The starting design is a 70-residue minibinder whose two helices lie against an RrF2 family transcriptional regulator from a candidate division WOR-3 bacterium. Nothing here is measured experimentally; all structures and binding effects are computational predictions.

Target: MKLTTRTRYAIRAMVYLTRQLPRKTLTLKEIASAEDVTEKYLEQIFLKLTKAGLLKTVKGPGGGYQLSRKPEKIKLKDIMSAVGESYAPVFCVADRRTKSCPRMKNCPTRPYWFKLKRMIEEFFNTHTLADISKNKRKNEPPHPCPPPLKGEEKGGGERGINVYSTKNKKKDHKNR

Starting binder: DKELLKEFEKAFAEMQKLISEIYNQYEKFVKNGGDKKAYKEFAKELKEFKKNLKALFDDMMKEIKKSMKQ

The predicted pose of the binder on its target:
Amino acid sequence: MKLTTRTRYAIRAMVYLTRQLPRKTLTLKEIASAEDVTEKYLEQIFLKLTKAGLLKTVKGPGGGYQLSRKPEKIKLKDIMSAVGESYAPVFCVADRRTKSCPRMKNCPTRPYWFKLKRMIEEFFNTHTLADISKNKRKNEPPHPCPPPLKGEEKGGGERGINVYSTKNKKKDHKNR
Amino acid sequence: DKELLKEFEKAFAEMQKLISEIYNQYEKFVKNGGDKKAYKEFAKELKEFKKNLKALFDDMMKEIKKSMKQ
């Protein structure tokens, strides 16, 4: 049973997308080439990410993929869940078991596998895509999320500048 | 960035310690007359799991390190 194969390449691809900002739309071919994986494999992963609402598709010639929301709003756990992988390192600690293990009652290692699963899950719930892909040189992005689509913010026909931009009013801790 | 990298390194080290505890429990079970063939299969899965976990964390820490260059 492979633990993290889909998660690994999902994270790599989404980090690549994040680092290409402000260029929002990349083709599957570009991303697969950059991460040295086949298009067929990456397509399967991207289907799952899109279904989970982490990616958007752009139709037409040169169609491609975009992040559906800010990298700060995408937990690493969200990516793992989207690709249908369990944090369960072995079958017997999976949330939804399809087979019984004959040794389940007296397995000497199952409690430790369960503890490892929880440790991984908790860590991935703590960190975001932005945490591992951001770190601009001294400055933060100016806009976290796009505004709601209600019409013009300013009139004057401004091109919607950043797909991921939004306004957050956060209480700042002093030192950052 | 530096603190973030330390957090990932520490988390990975803690996970590796837990993997070592799993290996120790396997060794104890074999020493106490447990099914050696079953342990051989679990040892293969544990080794593969450890390899994949390392690869995942290496990728993530590499991305963090890219941002630490000025």

Binder helix 1 follows the target from D131 to P108, with binder F8 against target F123, H127 and I132, and binder M15, L18 and I22 along a largely hydrophobic stretch. Helix 2 sets binder F49, L56, F57 and M60 on neighboring nonpolar surface. Binder D59 and E63 add salt bridges to target arginines. Each mutant is built on the best design so far, the current lead, and compared with it.

## Mutant 1: position 8

The binder bearing F to M at position 8 is predicted to stick to the target far worse than the starting design. The original ring rests against target F123, H127 and I132, whereas the mutant cannot be placed reliably. Methionine is hydrophobic too, but may lack the flat, rigid face this patch needs. F8 stays.

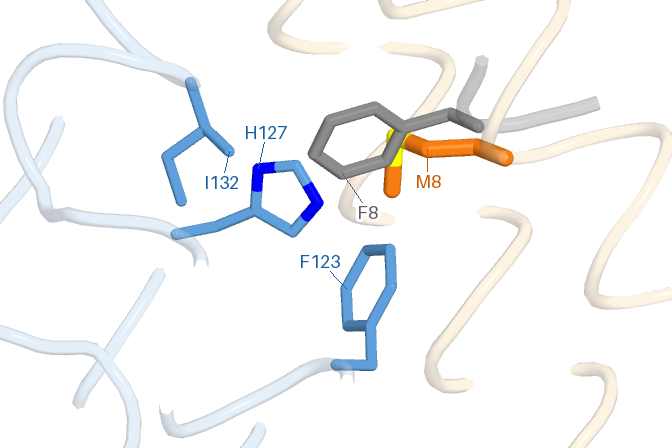
F to M at position 8 near target F123, H127 and I132, with the old side chain gray, the new one orange and target residues blue. In every panel, a dashed line is a polar contact in that particular model; the text follows the consensus of the predictions, so the two can differ.

## Mutant 2: position 29

The mutant with F to Y at position 29 looks like an improvement in predicted binding. Binder F29, late in helix 1, touches target P108; tyrosine keeps that contact and also reaches target R103. Its hydroxyl plausibly suits this polar edge of the site. This mutant becomes the current lead.

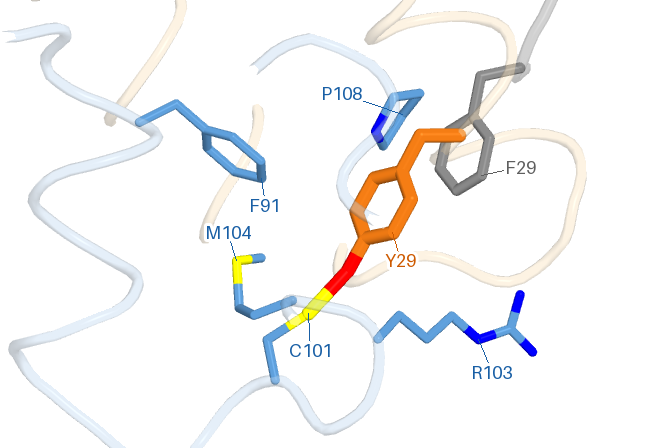
F to Y at position 29, with target R103, M104 and P108.

## Mutant 3: position 8

Prediction: F to L at position 8 greatly weakens binding to the target. No dependable binding arrangement emerges. Leucine is shorter and not aromatic, so it probably cannot cover target F123, H127 and I132 as the ring does. The mutation is dropped.

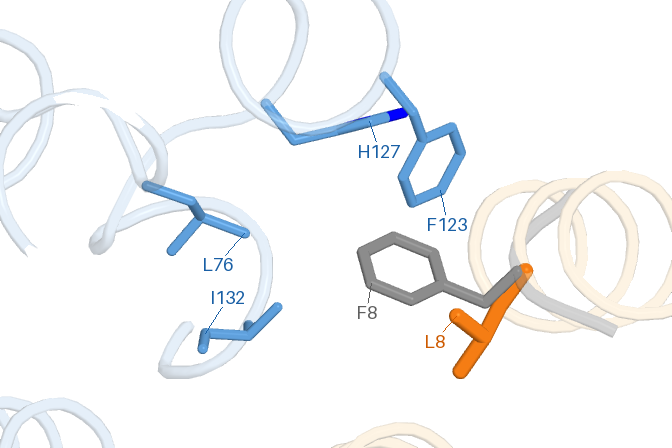
F to L at position 8, overlaid on the earlier pose, with target L76, F123, H127 and I132.

## Mutant 4: positions 8 and 45

The variant with F to S at position 8 and E to V at position 45 is predicted to bind far worse. The binder sits differently: its S8 meets target W113, away from the patch F8 occupies. In helix 2, binder E45 contacts target V90, while V45 only grazes target F123 and H127. Losing the ring is a likely cause, though the two mutations are not separated. Neither is kept.

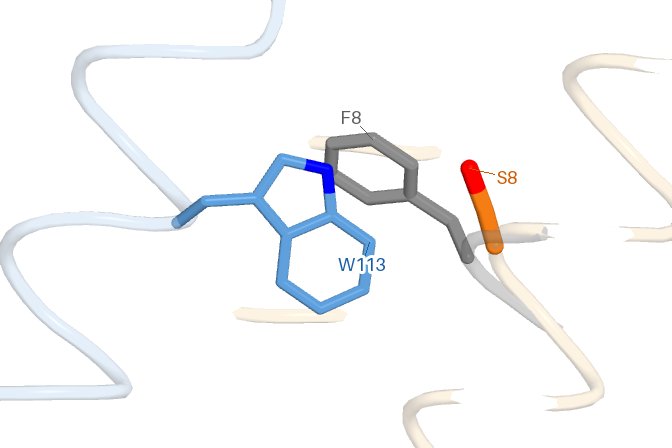
F to S at position 8, with the earlier binder overlaid on the mutant's pose beside target W113.

## Mutant 5: position 57

With F to Y at position 57, computed binding is much weaker than the current lead's. Binder F57, in helix 2, lies against target F123 and F124, and the tyrosine version has no trustworthy placement. The added hydroxyl may be crowded or left without a partner among these nonpolar rings. F57 stays.

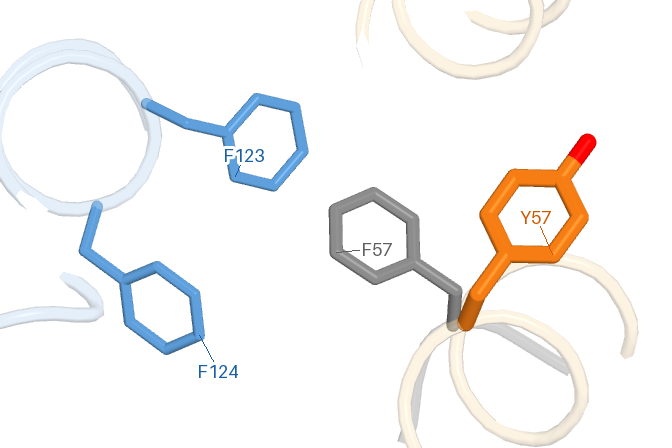
F to Y at position 57, with target F123 and F124.

## Mutant 6: position 53

The binder bearing L to W at position 53 is expected to hold the target far less well than the current lead. Binder L53 touches target L3 from the middle of helix 2. With tryptophan the binding geometry is uncertain, perhaps because the large indole does not fit the space leucine fills. L53 is retained.

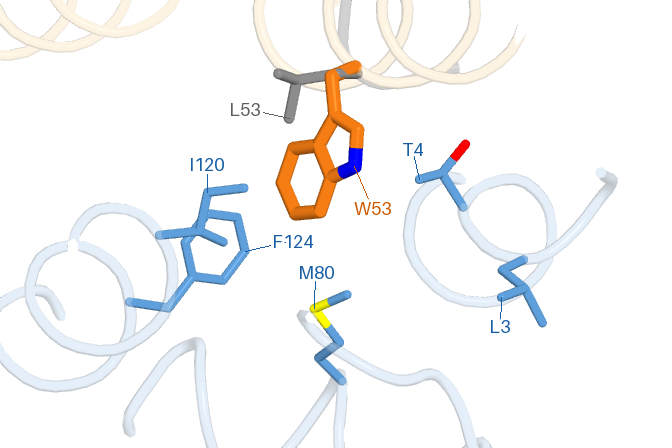
L to W at position 53, with target L3, T4, M80, I120 and F124.

## Mutant 7: positions 11 and 26

Honestly, the mutant with A to F at position 11 and Y to F at position 26 looks like a large step backward in predicted binding. Binder A11 touches target F123; F11 touches both F123 and M119, while binder M15 loses those same partners. Position 26 still meets target T109 without its hydroxyl. The new ring at position 11 may displace M15, but neither mutation is tested alone. Both are dropped.

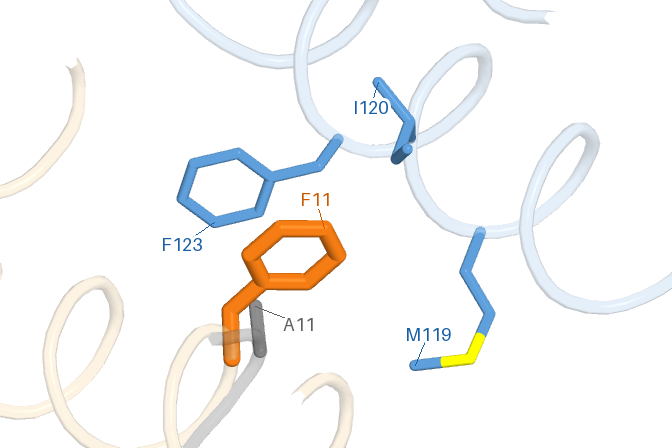
A to F at position 11, with target M119, I120 and F123.

## Mutant 8: position 57

Prediction: F to L at position 57 sharply weakens binding. Without the ring that meets target F123 and F124, the binder finds no reliable seat. Since tyrosine also fares badly, the position seems to need both the shape and the nonpolar character of phenylalanine. The current lead stands.

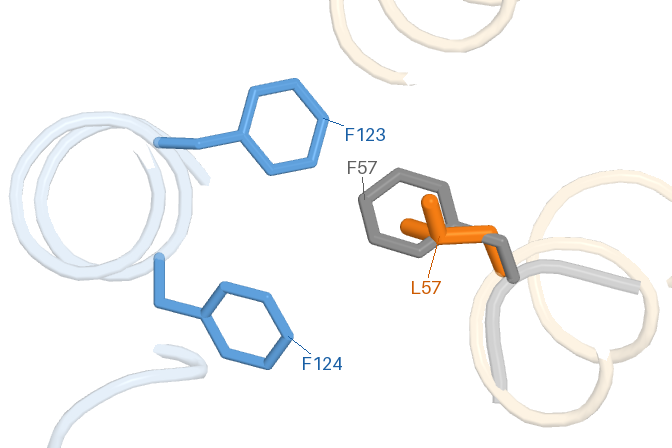
F to L at position 57, with target F123 and F124.

## Mutant 9: position 25

The variant with Q to N at position 25 is predicted to bind worse. Both amides lie against target Y112 from helix 1. Elsewhere, binder N52 gains a hydrogen bond to the backbone of target M1, and binder L56 loses contact with target L3. Shorter reach may matter, but the contacts do not clearly explain the decline. Q25 stays.

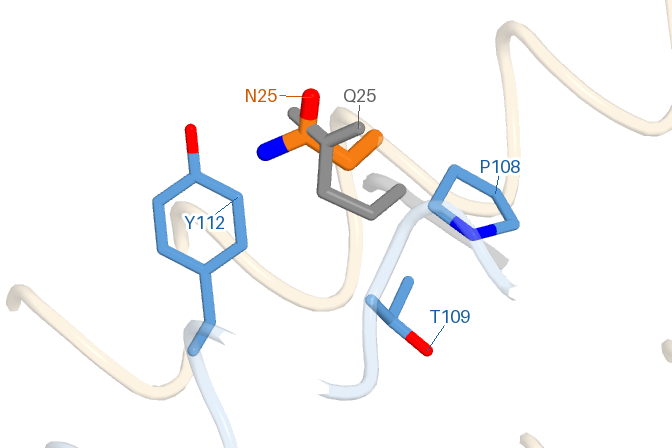
Q to N at position 25, with target P108, T109 and Y112.

## Mutant 10: position 8

With F to M at position 8, now on the binder carrying Y29, computed binding is far weaker than the current lead's. Once again, replacing the ring beside target F123, H127 and I132 leaves no credible placement. The gain at the other end of helix 1 apparently cannot compensate, and F8 remains.

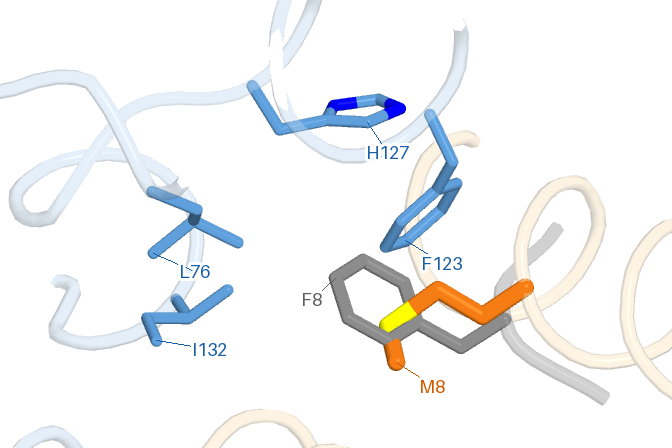
F to M at position 8, with target L76, F123, H127 and I132.

## Mutant 11: position 67

The binder bearing S to G at position 67 is predicted to stick better than the current lead. Binder S67, at the end of helix 2, hydrogen-bonds to target R19 and the backbone of target K134. Glycine only brushes target R19, K134, N135 and K136. Farther away, binder D35 gains a salt bridge to target R103, and binder L18 loses contact with target Y112. A more flexible helix end might let the binder settle differently, but the local contacts do not explain the gain. This becomes the current lead, carrying Y29 and G67.

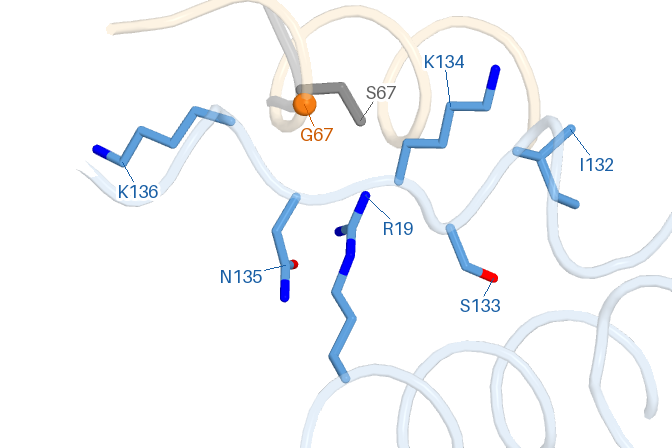
S to G at position 67, with target R19, K134, N135 and K136.

## Mutant 12: position 42

The mutant with F to W at position 42 looks like a wash in predicted binding. Binder F42, in helix 2, rests on target W113, whereas W42 just reaches target R103. Binder Q25 picks up target T109, and binder Y26 gains a hydrogen bond to target W113. These gains may offset the lost ring contact. The current lead is unchanged.

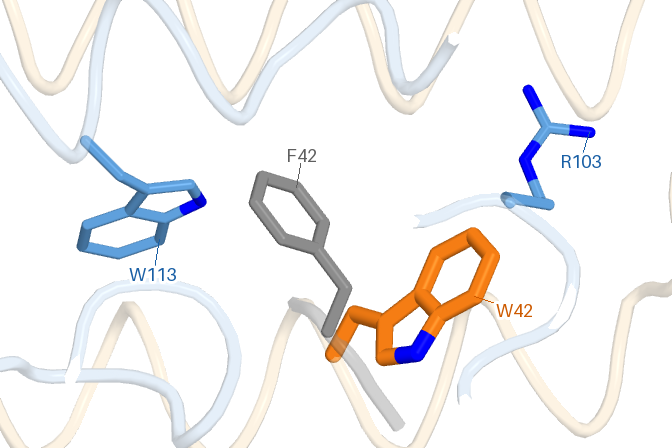
F to W at position 42, with target R103 and W113.

## Mutant 13: position 63

Prediction: E to L at position 63 leaves binding about as it is. Leucine gives up the salt bridge to target R19, but keeps the backbone hydrogen bond to it and the contact with target V15, and adds target R12. The bridge from binder D35 to target R103 disappears, as does a close approach of like charges between binder K66 and target R19. Extra packing and less repulsion may balance the lost bridges. E63 stays.

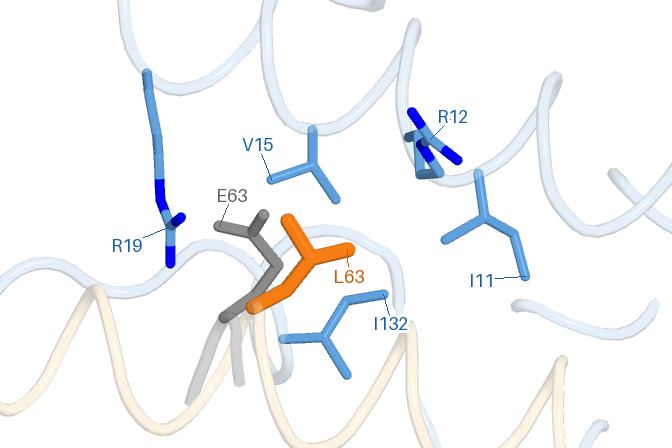
E to L at position 63, with target R12, V15 and R19.

## Mutant 14: positions 11 and 55

The variant with A to L at position 11 and A to G at position 55 is predicted to bind far worse. The two alanines touch target F123 and R8, respectively, and the mutant has no well-defined position on the target. Leucine may crowd the interface and glycine may loosen helix 2, but their effects cannot be separated. Neither is kept.

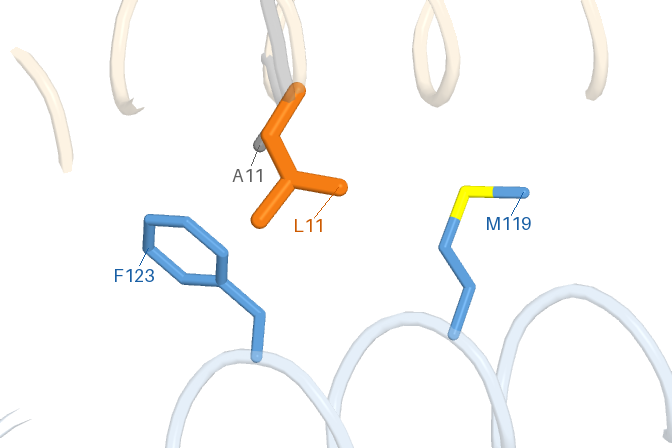
A to L at position 11, overlaid on the earlier pose, with target M119 and F123.

## Mutant 15: positions 49 and 59

With F to L at position 49 and D to E at position 59, computed binding falls far below the current lead's. Binder F49 spans target L3, P89 and I120, while binder D59 forms a salt bridge with target R8 and touches target R12. The mutant yields no reliable complex. Leucine could underfill the nonpolar patch, or the longer glutamate could misplace the charge. Both mutations are dropped.

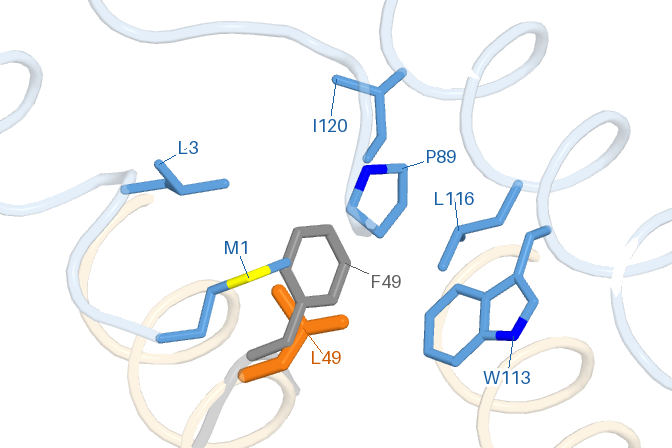
F to L at position 49, with target L3, P89, W113, L116 and I120.

## Mutant 16: positions 22 and 42

The binder bearing I to M at position 22 and F to W at position 42 is predicted to stick better than the current lead. Binder M22 keeps isoleucine's contacts with target T109, Y112 and W113 and extends to target L116. Position 42 trades target W113 for R103, C107 and P108. Binder L18 regains target Y112, and binder Y26 adds contact with target P108 and a hydrogen bond to target T109. Binder M15 loses target F123, and binder Y29 loses a hydrogen bond to target R103.

Since W42 alone makes little difference, the longer, unbranched methionine probably supplies the gain, by itself or together with the tryptophan. Both mutations are carried forward.

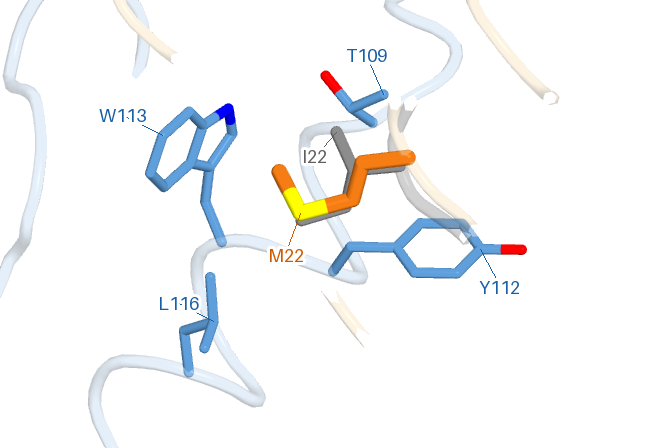
I to M at position 22, with target T109, Y112, W113 and L116.

## The resulting design

The best design combines I to M at position 22, F to Y at position 29, F to W at position 42 and S to G at position 67. It is predicted to bind far better than the start, with a confidently modelled interface.

Final binder: DKELLKEFEKAFAEMQKLISEMYNQYEKYVKNGGDKKAYKEWAKELKEFKKNLKALFDDMMKEIKKGMKQ

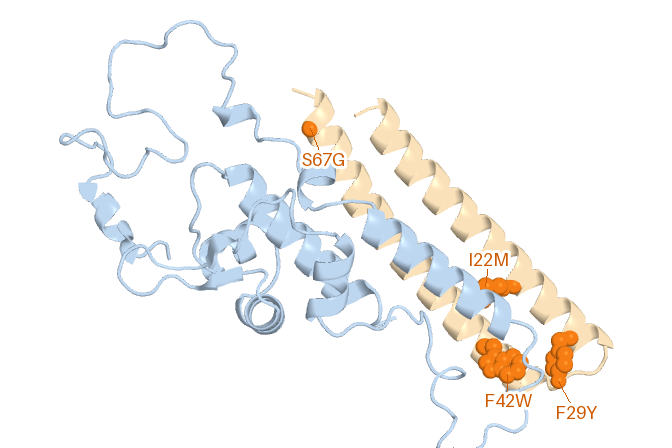
The whole final complex, with the target pale blue, the binder pale orange and side chains that differ from the start as orange spheres.

## What the target wants

The predictions favor phenylalanine at binder position 8, against target F123, H127 and I132, and at position 57, also beside target F123. Every replacement tried at either position fares far worse. Binder M15, L18, F49, L56 and M60 extend the modelled hydrophobic interface, although none is tested alone.

Toward the other end of the site, the predictions favor a flexible methionine at binder position 22 that reaches target L116, accompanied by tryptophan at 42. They also prefer glutamine to asparagine at 25, beside target Y112, and tyrosine to phenylalanine at 29, beside target P108. Binder D59 and E63 pair with target arginines, yet leucine serves about as well at 63, and glycine outperforms a hydrogen-bonding serine at 67.

The predictions argue against removing the rings at binder positions 8 and 57, adding a hydroxyl at 57, or enlarging leucine to tryptophan at 53. On the weaker evidence of paired mutations, they also favor keeping small alanines at 11 and 55, tyrosine at 26, phenylalanine at 49 and aspartate at 59.